The target is a macro domain-containing protein from Actinomycetes.

Target sequence: MVVIEVVRGDITEENVDAVVTAANESLLGGGGVDGAVHRAAGPRLAEAGAAIGPCLPGDAMATPAFDLDPPIRHVIHTVGPVWEGGDQGEAEVLASCYRRSVQVAEELGARSMAFPAIATGVYGYPAD

Starting antibody Fv, with heavy (HC) and light (LC) chains each numbered sequentially: VH: EVQLVESGGGLVQPGGSLRLSCAASGFTSSSNKMHWVRQAPGKGLEWVASIRIKRQIASYADSVKGRFTISADTSKNTAYLQMNSLRAEDTAVYYCARADDYGRTYWGQGTLVTVSS VL: DIQMTQSPSSLSASVGDRVTITCRASQSIFNELAWYQQKPGKAPKLLIYSATSLQSGVPSRFSGSRSGTDFTLTISSLQPEDFATYYCQQTLSPPWTFGQGTKVEIK

Predicted starting complex, target first:
Amino acid sequence: MVVIEVVRGDITEENVDAVVTAANESLLGGGGVDGAVHRAAGPRLAEAGAAIGPCLPGDAMATPAFDLDPPIRHVIHTVGPVWEGGDQGEAEVLASCYRRSVQVAEELGARSMAFPAIATGVYGYPAD
Amino acid sequence: EVQLVESGGGLVQPGGSLRLSCAASGFTSSSNKMHWVRQAPGKGLEWVASIRIKRQIASYADSVKGRFTISADTSKNTAYLQMNSLRAEDTAVYYCARADDYGRTYWGQGTLVTVSS
Amino acid sequence: DIQMTQSPSSLSASVGDRVTITCRASQSIFNELAWYQQKPGKAPKLLIYSATSLQSGVPSRFSGSRSGTDFTLTISSLQPEDFATYYCQQTLSPPWTFGQGTKVEIK
């Protein structure tokens, strides 16, 4: 059972076992929340991402959290849909991102996880 | 040029207390953790405690939880280990250690703590 | 907790020999593995970090390798100054855990 929090502020400062980032398929980092997570976790995060990637849209994969640990032990990388008009299954891909992220957290034995507010605000997906 | 210097070791009776200090210099990483690792005479290395300095978040080995407290003063680039309720099995050389962003770990020379009646 | 199983516990070798020490992690630790050399009365000295990267100032006869959760330290041609105890350490997350050590003795 995973306690889920939605965070408007700096997700890298949360007291949770896992944080979710909005990754690209390469898992090598990007802008926004993903950029902030990579900067805080350090350069080994991208190295770990390269070893396990690529990650397909709608899926989620985990790496260690490196410099975020403690308390954050895991970074869960999930890849959202490529926007192409809104009628190409983008909502279902986004729902899959949330479902897969929770599944990955459960597999890791995480007791708590945090989603960035931007990811939930766009989709409004309930944590339960 | 990276240096870690421990101090504060000595002889103490069971049930007593000691405070160890670890002064760090030459580190430029902003994402800093400090660690204490001990080695009992003739034994292997045992992790004791860590602190993520920026967030002041500490973690402890089960063998020392409730008795030891790790802390850090970022303005002095110094970590501390407050050791209370000391036992004979706490006798060891205590090393401080610090890793850089790439996982390279630097060690101090160690300070001996002897717990004996 | 991540257990590090190191072998052998001791070995005897001659100057010039190739020496191999292994460490197995109980779960994936990526490349978060360090090797140390320790001589009596001294602090551990870092030899290898990130499983395969040679620390500055360490002779090139030392090398590290990884296969999955199995890690190896190799000394290609043992020298008299390599008489020491060697430890592996997982550096992924607390609690930091170490192998039990390998004492290398010269015949």

All complexes here are modelled, and every binding outcome is a prediction drawn from them rather than a measurement.

## Step 1: HC I57Y

The predicted effect of HC I57Y on affinity is strongly detrimental. The isoleucine, in CDR-H2, rests against target P70 and P71. With tyrosine the complex cannot be placed reliably, so we can only suspect that the ring is too bulky there. The starting sequence remains the working design.

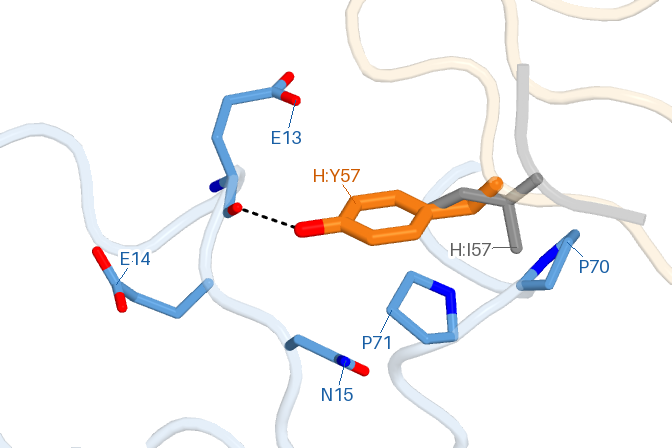
HC I57Y, with the old side chain gray, the new one orange, and target E13, E14, N15, P70 and P71 blue. The close-ups each come from a single predicted structure, whose polar contacts are dashed; only those that persist from model to model count as bonds in the text.

## Step 2: LC P94R

After LC P94R, the computed affinity is far lower. This CDR-L3 proline only grazes target D69, and the arginine variant gives no trustworthy binding geometry, leaving no contacts to explain the loss. The change is dropped.

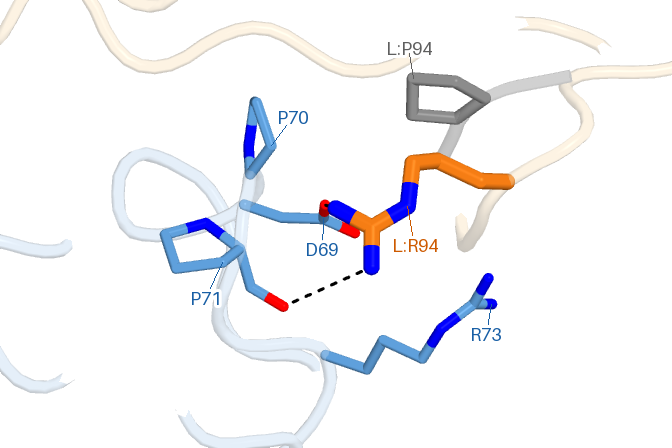
LC P94R with target D69, P70, P71 and R73.

## Step 3: LC F30W

With LC F30W, modelled binding improves. In CDR-L1, phenylalanine lies against target P64 alone, whereas tryptophan also reaches A48, I52 and T63. Covering more of this largely nonpolar patch apparently outweighs losses elsewhere: HC R55 gives up its salt bridge to target E13, and both it and HC I57 come off target P71. The tryptophan joins the working design.

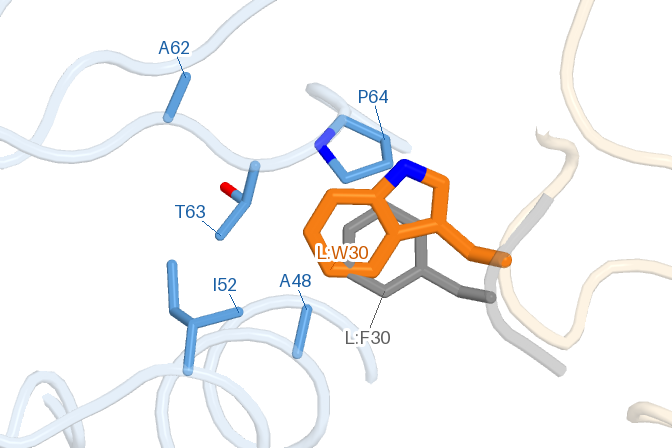
LC F30W with target A48, I52, A62, T63 and P64.

## Step 4: HC R55F

HC R55F appears detrimental to predicted binding. The CDR-H2 arginine leans on target E13 and hydrogen-bonds to the backbone of T12 and E13. Phenylalanine keeps the packing but has no side-chain donor, which probably explains the decline. HC I57 regains target P71 and LC S93 finds a hydrogen bond to target D69, but these do not compensate. Arginine stays.

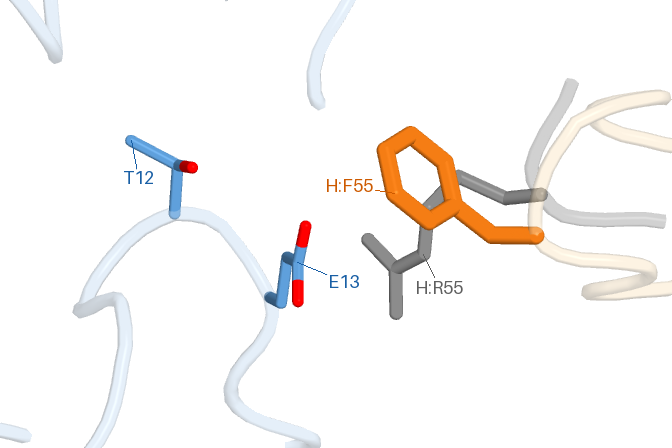
HC R55F with target T12 and E13.

## Step 5: LC S53K

The next change is LC S53K, and the computed outcome is an improvement. Serine at this CDR-L2 position has no lasting contact with the target. Lysine has the length and charge to form a salt bridge with target E47, the likely source of the gain, and is carried forward.

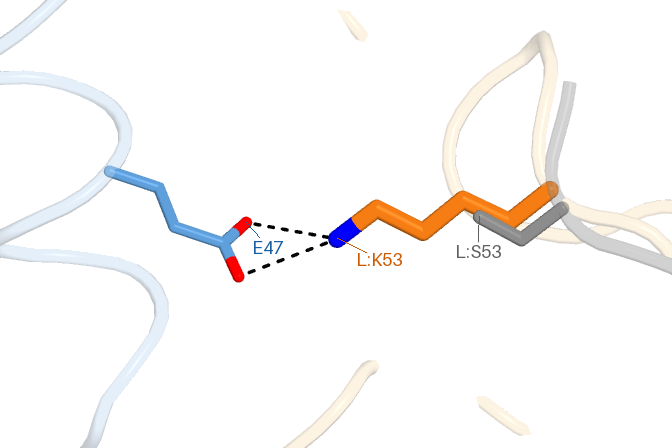
LC S53K with target E47.

## Step 6: HC G103H

The expected effect of HC G103H on affinity is detrimental. The CDR-H3 glycine just brushes target R44, while histidine presses against it and hydrogen-bonds to both R44 and D67. However, the HC D101 backbone loses its hydrogen bond to target R44, and LC W30 loses target A62. The added side chain seems to disturb more than it contributes, so glycine is retained.

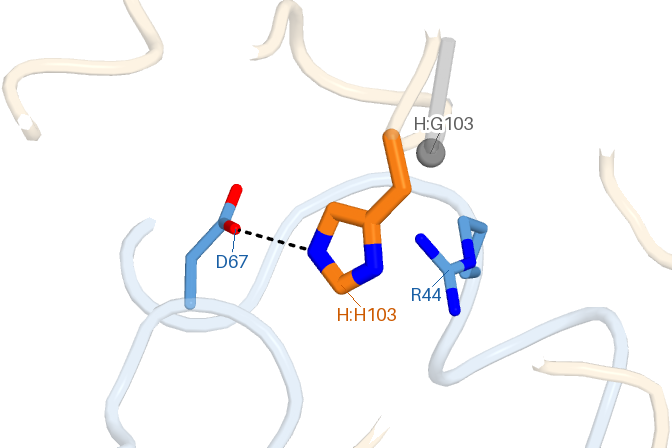
HC G103H with target R44 and D67.

## Step 7: HC R55G + HC S59D + LC S93D

After HC R55G + HC S59D + LC S93D, predicted affinity is lower. Glycine forfeits the arginine's packing, backbone hydrogen bond and salt bridge with target E13, a bridge the working design had recovered. HC D59 loses the serine's faint touch on target P70. LC D93 pairs with target R73 but puts negative charge beside D69. HC R52 also loses its hydrogen bonds to the target backbone at D67 and L68. The blame cannot be assigned to one change, and none is kept.

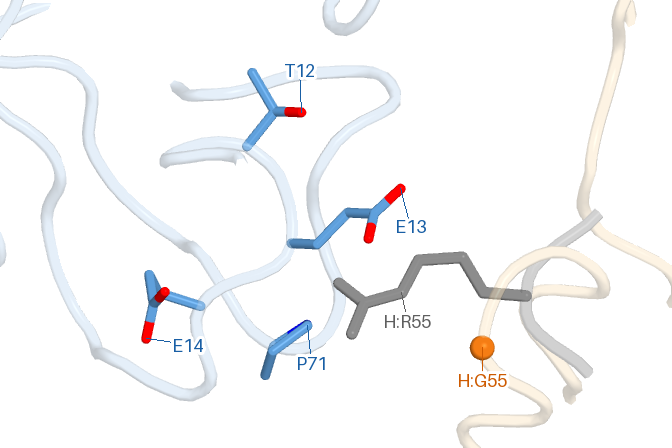
HC R55G with target T12, E13, E14 and P71.

## Step 8: HC Y102G

As for HC Y102G, modelled binding suffers. The CDR-H3 tyrosine sits against target P43, and aromatic rings generally make good partners for proline. Glycine leaves only a glancing contact with target R44, and an extra hydrogen bond from HC R55 to the target T12 backbone apparently cannot replace the packing. Tyrosine stays.

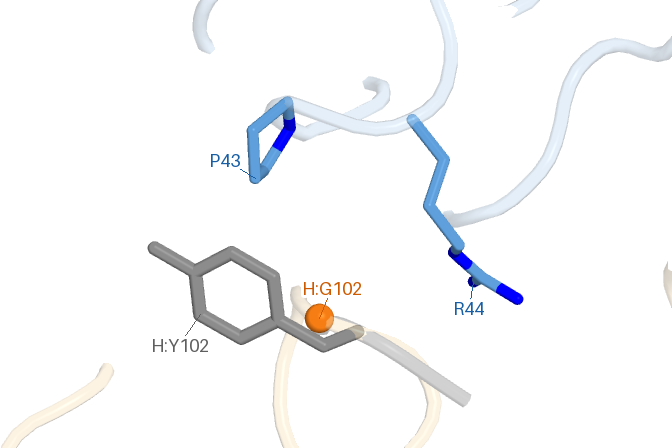
HC Y102G with target P43 and R44.

## Step 9: LC P94E

LC P94E is predicted to be detrimental to binding. A marginal contact with target D69 gives way to an equally marginal one with P70, and LC W30 slips off target A62. An acid may be unwelcome near target D69, though the contacts do not establish this. The working design is unchanged.

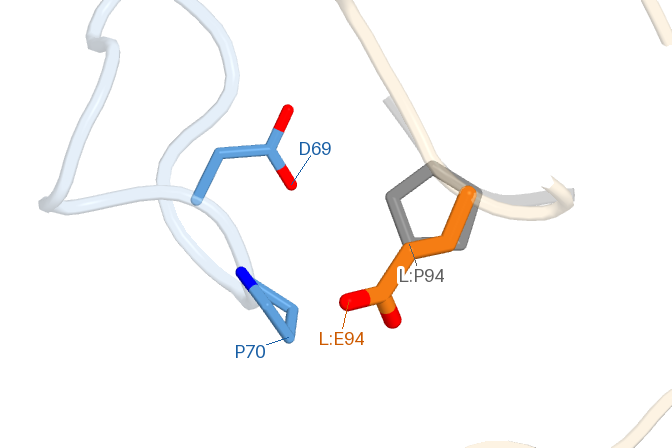
LC P94E with target D69 and P70.

## Step 10: HC D101S + LC E32T + LC L92S

The binder receives HC D101S + LC E32T + LC L92S, and the outcome is a steep decline in computed binding. HC S101 replaces a like-charge approach to target D67 with a hydrogen bond, which looks helpful locally. But LC T32, while still touching target F66, loses the glutamate's packing and salt bridge with target R44. LC S92 hardly reaches target P64, where leucine sat, and LC W30 loses target A48 and A62. The light-chain losses plausibly dominate, although this step cannot separate them. All three changes are discarded.

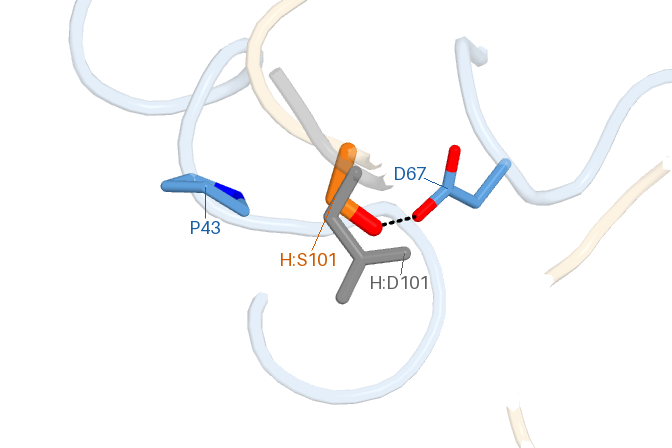
HC D101S with target P43 and D67.

## Step 11: LC E32M

The effect of LC E32M on modelled affinity is severely detrimental. Methionine in this CDR-L1 position lies against target R44 and F66 as glutamate does, but cannot form the salt bridge to R44. Since the packing survives, the charge is very likely what matters. Glutamate is retained.

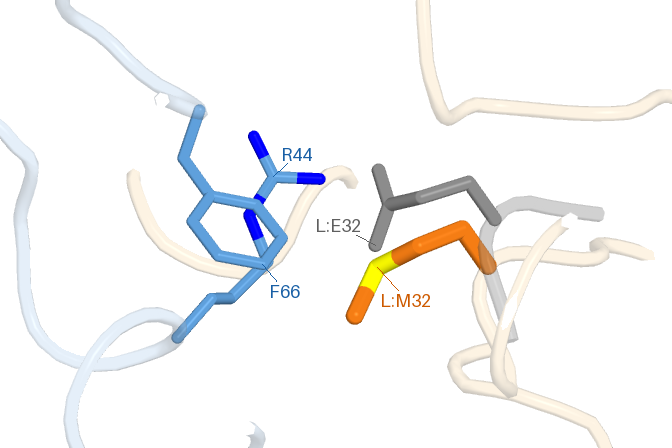
LC E32M with target R44 and F66.

## Step 12: LC W30Q

After LC W30Q, the expected affinity is much lower. Tryptophan spans target A48, I52, A62, T63 and P64, while the smaller, polar glutamine holds only P64. As with phenylalanine, less coverage of this patch goes with a poorer prediction. Tryptophan stays.

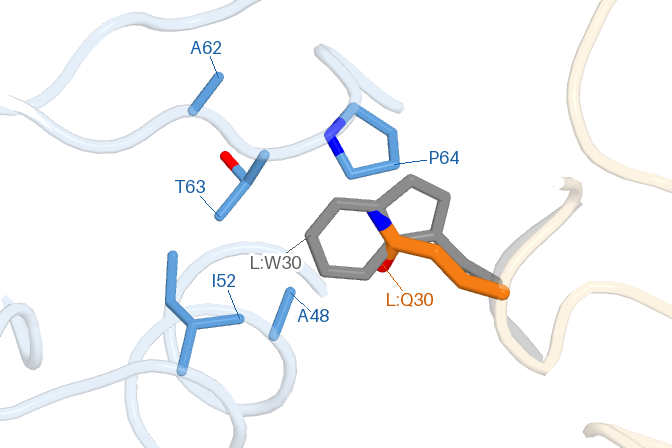
LC W30Q with target A48, I52, A62, T63 and P64.

## Step 13: LC K53L

With LC K53L, predicted binding suffers. The salt bridge to target E47 disappears and leucine finds no stable contact in its place. Serine and leucine both trail lysine, which points to the charge pair, and the working design keeps it.

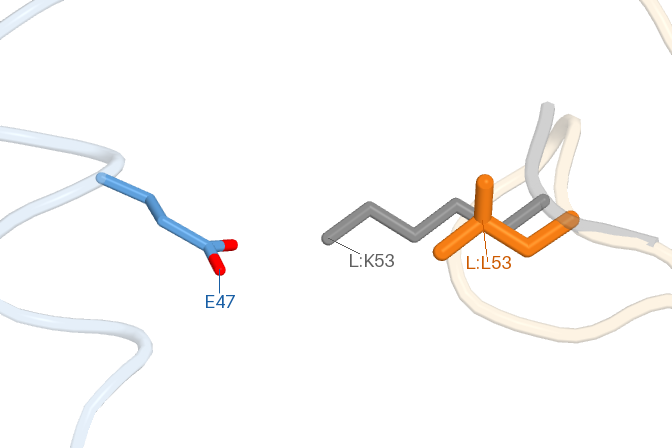
LC K53L with target E47.

## Step 14: HC A99L + HC D101S + LC P94R

HC A99L + HC D101S + LC P94R appears beneficial to computed binding. In CDR-H3, HC L99 just reaches target R44, where alanine had no steady contact. HC S101 preserves the packing against target P43 and the backbone hydrogen bond to R44, and trades likely repulsion from D67 for a hydrogen bond. LC R94 goes beyond proline's light touch, forming a salt bridge with target D69 and resting on P70.

LC P94R fared badly alone in the starting design, and HC D101S belonged to a losing set, so context seems to matter and no single change can take the credit. All three are kept.

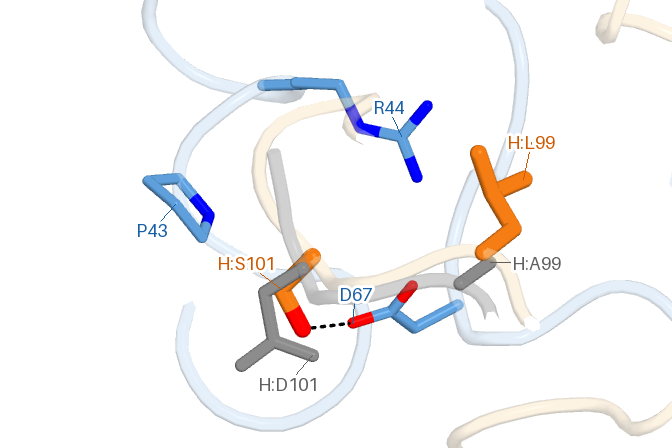
HC D101S and HC A99L with target P43, R44 and D67.

## The resulting design

The best design overall carries HC A99L + HC D101S + LC F30W + LC S53K + LC P94R. Its interface is confidently modelled, and it is predicted to bind far better than the starting Fv.

Final sequence: VH: EVQLVESGGGLVQPGGSLRLSCAASGFTSSSNKMHWVRQAPGKGLEWVASIRIKRQIASYADSVKGRFTISADTSKNTAYLQMNSLRAEDTAVYYCARLDSYGRTYWGQGTLVTVSS VL: DIQMTQSPSSLSASVGDRVTITCRASQSIWNELAWYQQKPGKAPKLLIYSATKLQSGVPSRFSGSRSGTDFTLTISSLQPEDFATYYCQQTLSRPWTFGQGTKVEIK

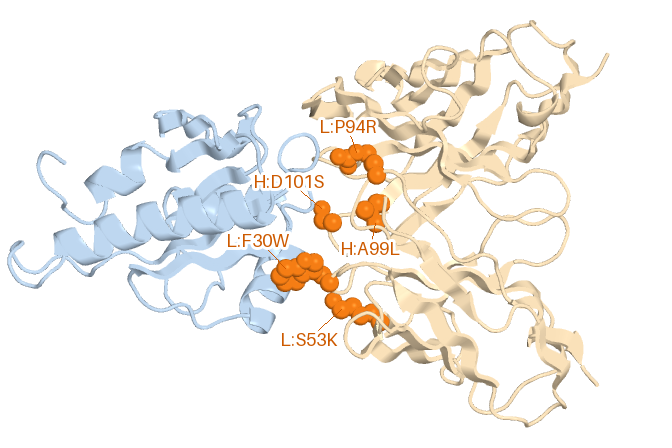
The whole final complex, with the target pale blue, the binder pale orange and the side chains that differ from the start as orange spheres.

## What this target wants

The predictions favor a broad aromatic at LC 30 over the target patch from A48 and I52 to P64, together with complementary charges: an acid at LC 32 for target R44 and a lysine at LC 53 for target E47. They also favor tyrosine at HC 102 against target P43, arginine at HC 55 for target E13, and a compact hydrophobe at HC 57 against target P70 and P71. HC K33 and R52 bond to the backbone of the target's F66–P70 loop, though neither is varied. Serine at HC 101 and arginine at LC 94 appear to suit the target's acidic D67 and D69, but are supported only as a set with HC L99.

The predictions argue against giving up salt bridges or backbone hydrogen bonds for hydrophobic side chains, removing the aromatic rings, adding bulky rings at HC 57 or 103, and probably placing acids near target D69.